The starting design is a 65-residue minibinder with three helices, modelled against a MaoC-like domain-containing protein.

Target sequence: MTHSSTTISHPKDLLTMVGDDLGTSPWVEVGQDRINLFADATGDHQWIHVDVERAKQGPFGGPIAHGYLTLSLLIPLWSQILVFEELGMAVNYGLNKVRFPAPVPAGSRVRVTASLAGAEEVAGGGVQATIDAVMELEGAPKPVCIAQMVHRYYKD

Starting binder: LNPYQVMEAMAQFMRQKYGPNFGIDPDDELVKSPDDYNFGDYMAIFQDEELYQQFMAFLKEFAKQ

The predicted pose of the binder on its target:
């Protein structure tokens, strides 16, 4: 499993790192049990995600994950890419753009590679980071999720 | 068919039905040409039973090529 991460000591370190590759997360499996839990949590029980027998007869030969499940996996995977030695607070401020270029078949593995697209100081001594995240599917030539995350970090 | 052949079929199907520029936005930095795909544009196929059955018929013919 190839995993790389970036460790920083202060959120302001990001101001000098714009353009840098921040690393690549470990692989995570997107199993049917996880998909079913996400369906239950959100109420999105669309058949292509949860009706295993019908989906086997469908175009992908089985169920596919919700796009928003793959988006939601960015947070735990991102936490393994940028690591702070000490941090007072991290804020999931939002997203600028999200796209789902390809489906994620149930049982496949995904991982995230991230780069720093921007960094700027914000009020209260914080740093707003704009992060380009690309989620890949194991063995596939195209990403399954492309997102630009906006996070704010405060040392204190 | 592999997932990318399925996505090509989805793109062709939707463009026949809604026009050659379906899913393409020259102002969108992510999907600017027919060779770029955003699977999210095609999820509607699974949400409408009539559209799904039409697509599956199209896919069967596409797979013969």
């Amino acid at each position: 499993m190839t995993h790389s991460s970036t460790t920083i000591s202060h959120p302001k370190d990001l101001l000098t790192m714009v353009g840098d590759d921040l690393g690549t997360s470990p692989w995570v499996e997107v199993g049917q049990d996880r998909i079913n839990l996400f369906a239950d949590a959100t109420g999105d029980h669309q058949w292509i995600h949860v009706d295993v027998e019908r989906a086997k007869q469908g175009p992908f030969g089985g169920p596919i994950a919700h796009g928003y499940l793959t988006l939601s996996l960015l947070i735990p995977l991102w936490s393994q890419i940028l690591v702070f030695e000490e941090l007072g607070m991290a804020v999931n401020y939002g997203l600028n753009k999200v796209r789902f270029p390809a489906p994620v078949p149930a049982g496949s593995r995904v991982r995230v590679t991230a780069s720093l697209a921007g960094a700027e100081e914000v009020a209260g001594g914080g740093v707003q980071a704009t992060i380009d995240a690309v989620m890949e599917l194991e063995g596939a030539p195209k990403p399954v999720c492309i997102a630009q995350m906006v996070h704010r970090y405060y040392k204190d | 068919l592999n997932p990318y052949q399925v996505m090509e079929a989805m793109a062709q199907f939707m463009r026949q039905k809604y026009g050659p520029n379906f899913g393409i936005d020259p102002d969108d930095e992510l999907v600017k040409s027919p060779d770029d795909y955003n699977f999210g544009d095609y999820m509607a196929i699974f949400q409408d039973e009539e559209l799904y059955q039409q697509f599956m018929a199209f896919l069967k013919e596409f797979a013969k090529q």

The binder's first helix lies against target loops around Phe60, Pro103 and Pro141, and its long loop reaches the target's Arg99. Its second helix sets Phe39 and Phe46 on either side of target Phe60, while its third covers target Trp47 and Pro59.

Nothing here is measured in a lab: every structure and every effect is a computed prediction. Each variant is built on and compared with the template, the best design so far.

Q: Which direction does predicted affinity move with Leu59 to Met?

A: It stays about level, and Leu59 is kept. Both side chains rest on the target's Pro59, so one flexible hydrophobic residue seems to stand in for another. Binder Gly40 loses its backbone hydrogen bond to target Phe100 at no evident cost.

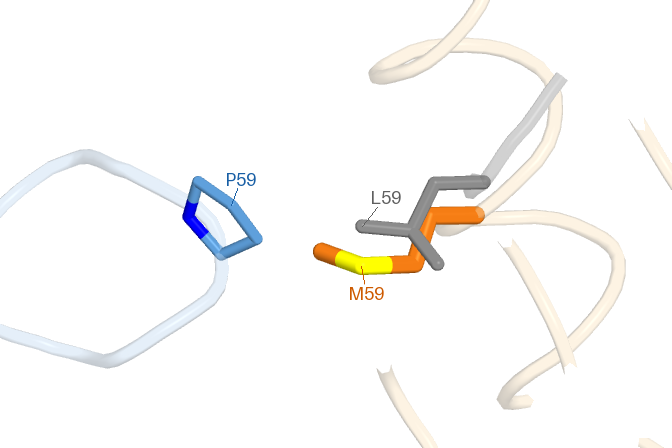
Leu59 to Met beside target Pro59, with the old side chain gray, the new one orange and target residues blue. Dashes in these pictures mark polar contacts in a single prediction; some don't hold up in repeat predictions, and the text doesn't count them.

Q: Is the variant with Val6 to Lys, Met7 to Phe and Leu30 to Asp predicted to improve on the template?

A: No, it is a step backward. Lys6 hydrogen-bonds to the backbone of target Pro59 but gives up valine's contact with Phe60. Phe7 covers target Ala102 and Pro103 as methionine does. Asp30 gains a salt bridge to target Lys97 and loses Ile146. The polar gains may not repay the lost hydrophobic packing, though no single substitution can be blamed.

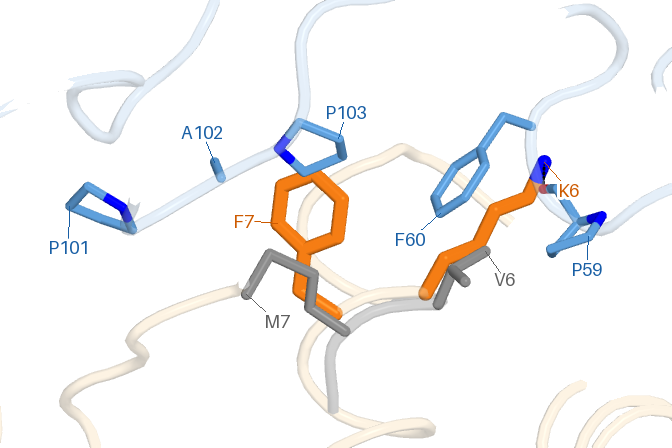
Val6 to Lys and Met7 to Phe, with target Pro59, Phe60, Ala102 and Pro103.

Q: After Asp41 to Asn, how well is the binder expected to bind?

A: Probably better than before, and this becomes the template. Neither residue keeps a steady contact with the target, and binder Asn38 and Gly40 lose hydrogen bonds to the backbone of target Phe100. Removing a negative charge may help, but the contacts do not explain the gain.

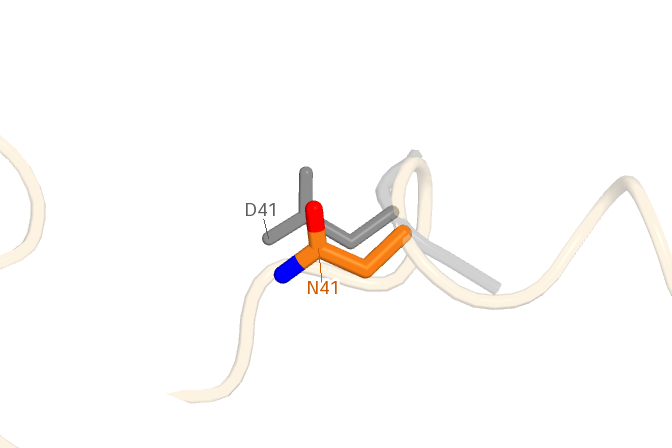
Asp41 to Asn, with no target residue close enough to draw.

Q: What is Asp27 to Glu likely to do to predicted binding?

A: Likely next to nothing, so the template stands. The substitution keeps the charge and lengthens a loop side chain that has no lasting contact with the target in either form.

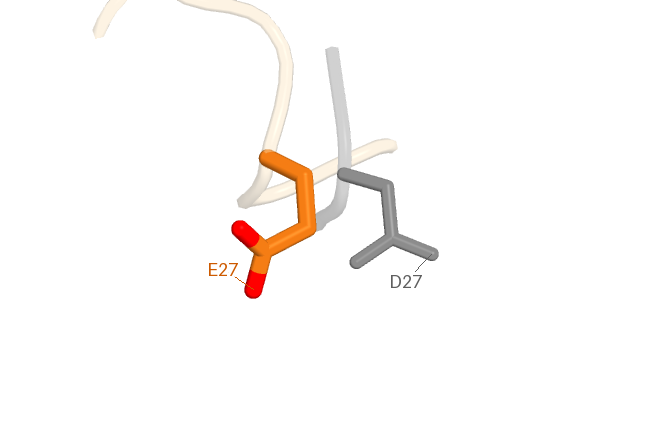
Asp27 to Glu, with no target residue in drawing range.

Q: Consider Tyr52 to Lys. Does it raise, lower or preserve predicted binding?

A: It lowers it sharply and is dropped. Lysine still lies against target Trp47, but it replaces an aromatic ring with a positive charge near target Arg54, which probably repels it. Binder Pro3 and Met10 also come off target Phe60, and Phe46 off Ile48.

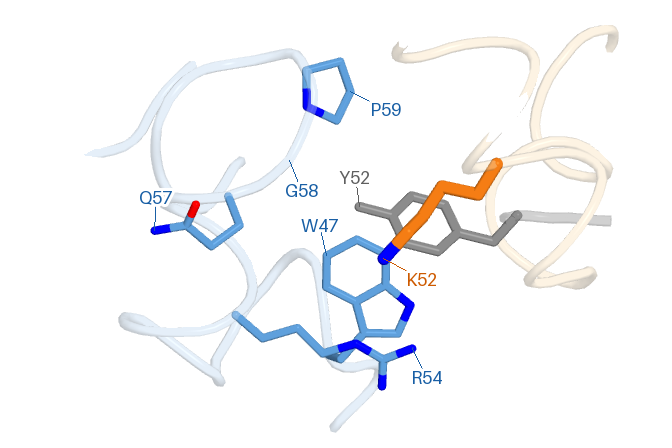
Tyr52 to Lys, with target Trp47, Arg54 and Pro59.

Q: Which way does computed affinity go with Pro3 to Glu?

A: Hardly anywhere, and Pro3 stays. Near the start of the first helix, proline touches target Phe60, whereas glutamate leans on Pro105. This position appears to tolerate a change of both chemistry and partner.

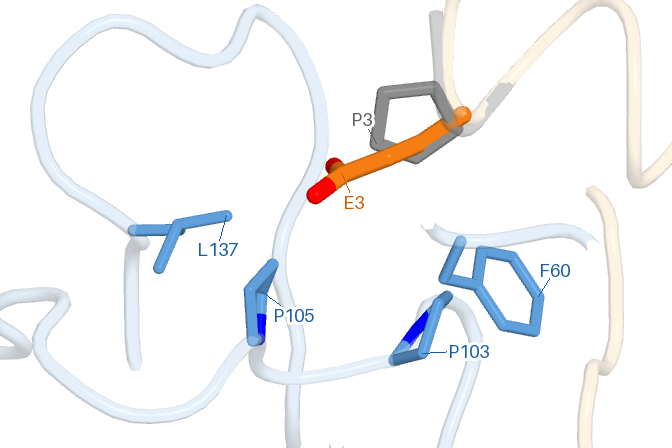
Pro3 to Glu, with target Phe60, Pro103, Pro105 and Leu137.

Q: Is the Phe55 to Val variant a predicted improvement?

A: No, it is a long step backward and is discarded. Phenylalanine in the third helix lies on target Pro59, a favorable pairing of rings, and valine seems too short to hold that contact. Binder Met10 picks up Pro59, but Pro3 and Phe46 lose target Phe60, and Phe39 loses its backbone hydrogen bond with Pro101.

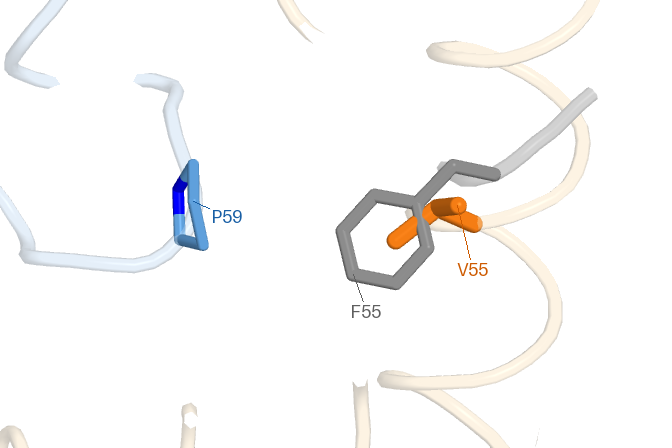
Phe55 to Val beside target Pro59.

Q: With Phe55 to Trp, how well should the binder bind?

A: Far less well, by prediction, so Phe55 remains. Tryptophan still reaches target Pro59, but binder Met56 loses that proline, Phe46 loses target Phe60, and Glu29 loses a salt bridge to target Lys97. The larger ring may crowd its neighbors. Together with valine, it suggests a site that needs a close match in size.

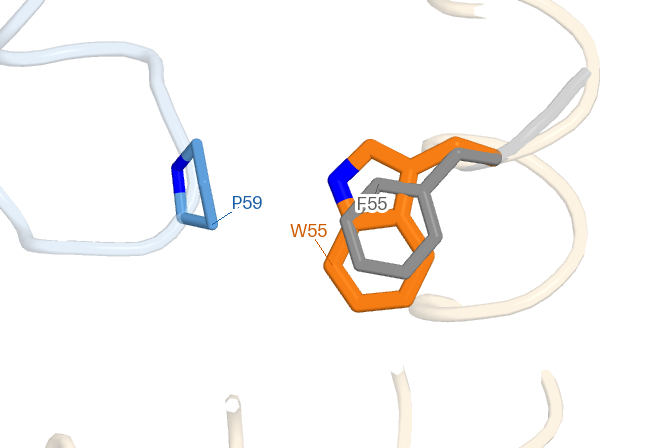
Phe55 to Trp beside target Pro59.

Q: What are Tyr4 to Asn, Phe39 to Leu and Tyr52 to Ser together likely to do to binding?

A: They are predicted to diminish it greatly, and none is kept. Asn4 touches only target Lys142, giving up Ala140, Pro141 and a hydrogen bond. Leu39 stays by target Phe100 and Pro103 but loses Phe60, Ile64 and Ala102. Ser52 only grazes target Trp47. Each swaps an aromatic ring for something smaller, so lost packing is a plausible cause, though their shares cannot be separated.

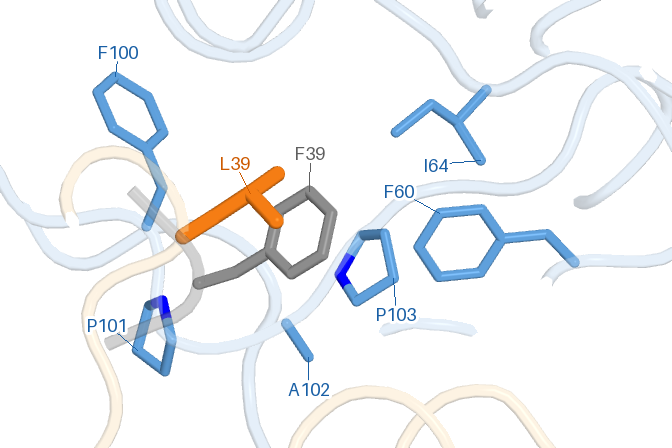
Phe39 to Leu, with target Phe60, Ile64 and the stretch from Phe100 to Pro103.

Q: Consider Asp28 to Glu, Phe39 to Ile and Phe46 to Met. Do they raise, lower or preserve modelled binding?

A: They lower it, leaving the template unchanged. Glu28 keeps the salt bridge to target Arg99. Ile39, like leucine, misses target Phe60 and Ile64, while Met46 holds Trp47 and Pro59 but loses Ile48 and Phe60. New contacts elsewhere, including a salt bridge from binder Asp36 to target Lys142, apparently fail to compensate. The substitutions come together, so the cause is uncertain.

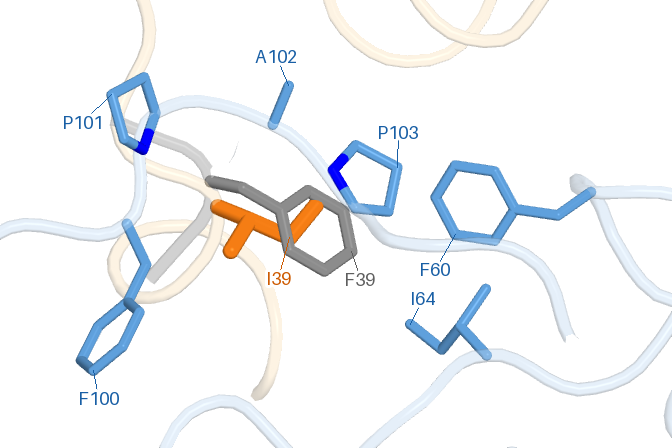
Phe39 to Ile, with target Phe60, Ile64, Phe100 and Pro103.

Q: Where does predicted affinity head with Met7 to Asn?

A: Downward, so Met7 stays. Methionine extends from the first helix onto target Ala102 and Pro103, whereas the shorter, polar asparagine only brushes them. This nonpolar patch probably favors a side chain that can cover it.

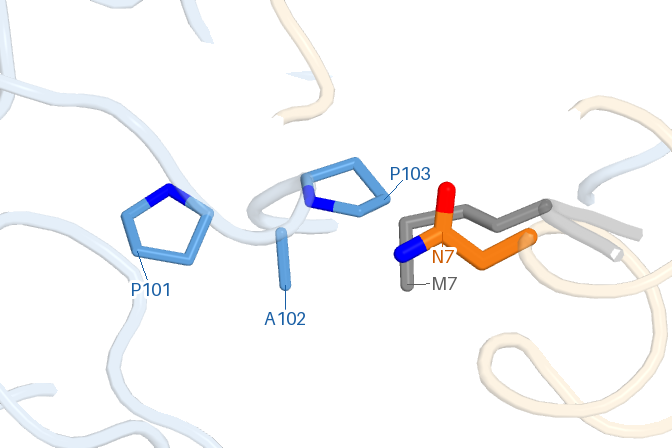
Met7 to Asn, with target Pro101, Ala102 and Pro103.

Q: Is the Leu59 to Phe variant predicted to improve on the template?

A: Yes, and it becomes the new template. The partner is still target Pro59, but a flat aromatic face may suit it better than leucine or methionine does. Contacts along the first helix also shift, which could contribute: binder Pro3 moves from target Phe60 to Pro105 and Leu137, Met10 leaves Phe60, and Tyr4 loses Ala140 while gaining a hydrogen bond to the Pro143 backbone.

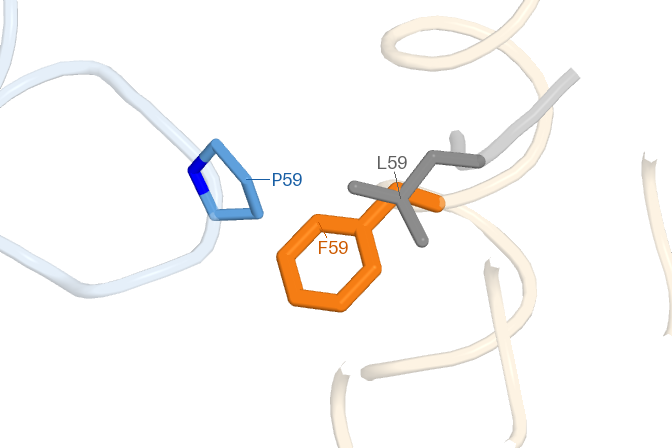
Leu59 to Phe beside target Pro59.

Q: After Gln54 to Glu, how well is the binder expected to bind?

A: Probably about as well as before, and Gln54 is retained. Although it neighbors Phe55 in the third helix, neither side chain here engages the target steadily, so the added charge seems to matter little.

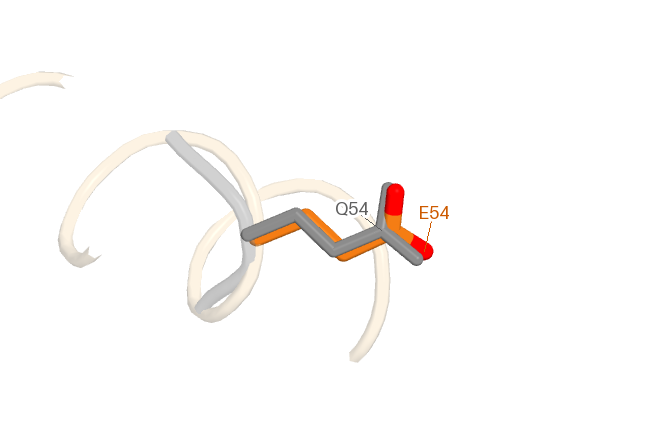
Gln54 to Glu, with no target residue near enough to show.

Q: What are Leu30 to Phe, Val31 to Thr and Asp35 to Lys likely to do to binding?

A: They are predicted to enhance it, and all three enter the template. In the binder's loop, Leu30 by now touches only target Arg99, while Phe30 also reaches Ile146. Thr31, like valine, makes no steady contact. Residue 35 hydrogen-bonds to target Lys142 through its backbone either way. Target Gln46 trades a hydrogen bond with binder Phe46 for one with Gln47. The broader packing of Phe30 is a plausible contributor, but it is not tested alone.

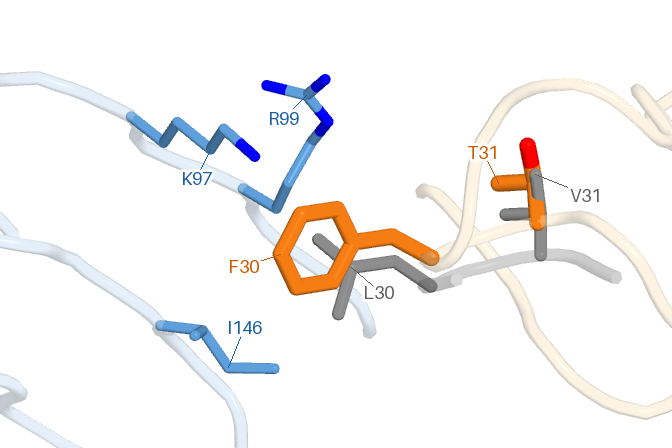
Leu30 to Phe and Val31 to Thr, with target Lys97, Arg99 and Ile146.

Q: Consider Phe55 to Val on this template. Does it raise, lower or preserve predicted binding?

A: It lowers it steeply and is discarded. Valine again loses hold of target Pro59. Even with binder Phe59 present and Tyr52 now touching that proline, the neighboring rings seem unable to replace Phe55.

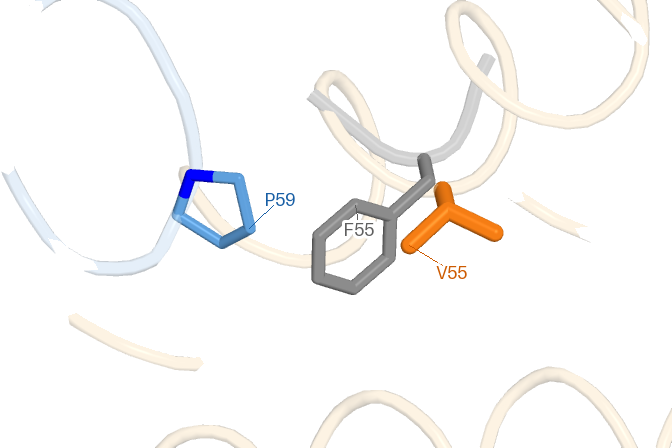
Phe55 to Val, shown with target Pro59.

Q: Which direction does predicted affinity move with Phe58 to His?

A: It stays about where it is, and Phe58 is kept. Neither ring has a steady partner on the target, which probably explains why this third-helix position accepts a more polar residue.

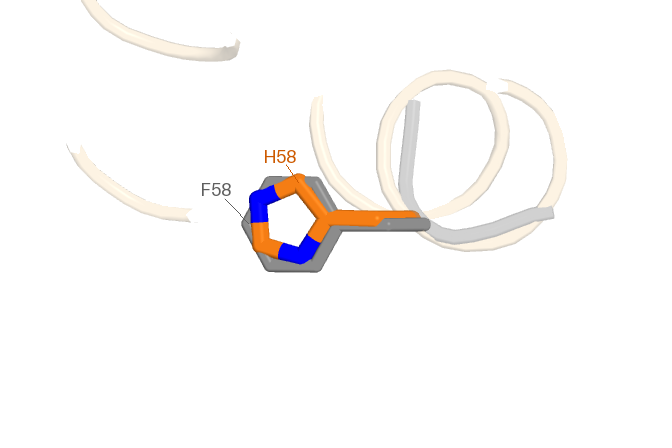
Phe58 to His, with no target residue close enough to appear.

The best design overall carries Leu30 to Phe, Val31 to Thr, Asp35 to Lys, Asp41 to Asn and Leu59 to Phe. It is predicted to bind far better than the starting design, with a confidently modelled interface.

Final binder: LNPYQVMEAMAQFMRQKYGPNFGIDPDDEFTKSPKDYNFGNYMAIFQDEELYQQFMAFFKEFAKQ

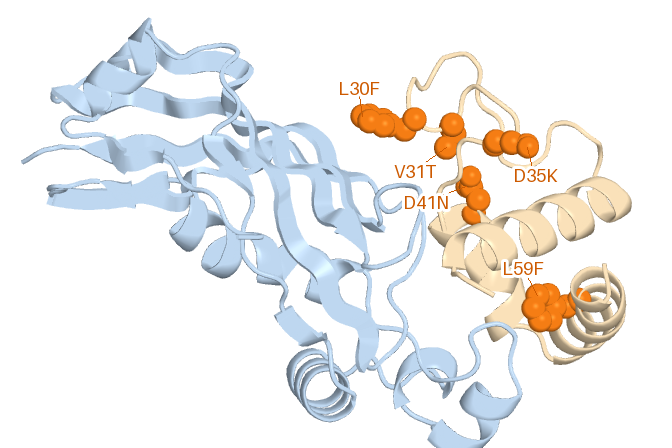
The final complex, with the target pale blue, the binder pale orange and side chains that differ from the start as orange spheres.

The predictions favor a binder that covers this target's exposed prolines and aromatic rings with well-fitted hydrophobic side chains. Target Pro59 is best served by phenylalanine at binder positions 55 and 59, with both valine and tryptophan at 55 faring much worse. Tyr52 suits target Trp47, and Met7 suits Ala102 and Pro103. Phe39 and Phe46 around target Phe60, Tyr4 by Pro141, and Phe30 on Arg99 and Ile146 also look worth keeping, though they are changed only in combinations. At the edges, binder Asp28 and Glu49 pair with target Arg99 and Arg54. Away from the contacts, the predictions favor Asn over Asp at binder position 41, while positions 27, 54 and 58 tolerate the substitutions tried. They disfavor a positive charge near target Arg54, short polar residues on the nonpolar patches, and shrinking the aromatic side chains that touch the target.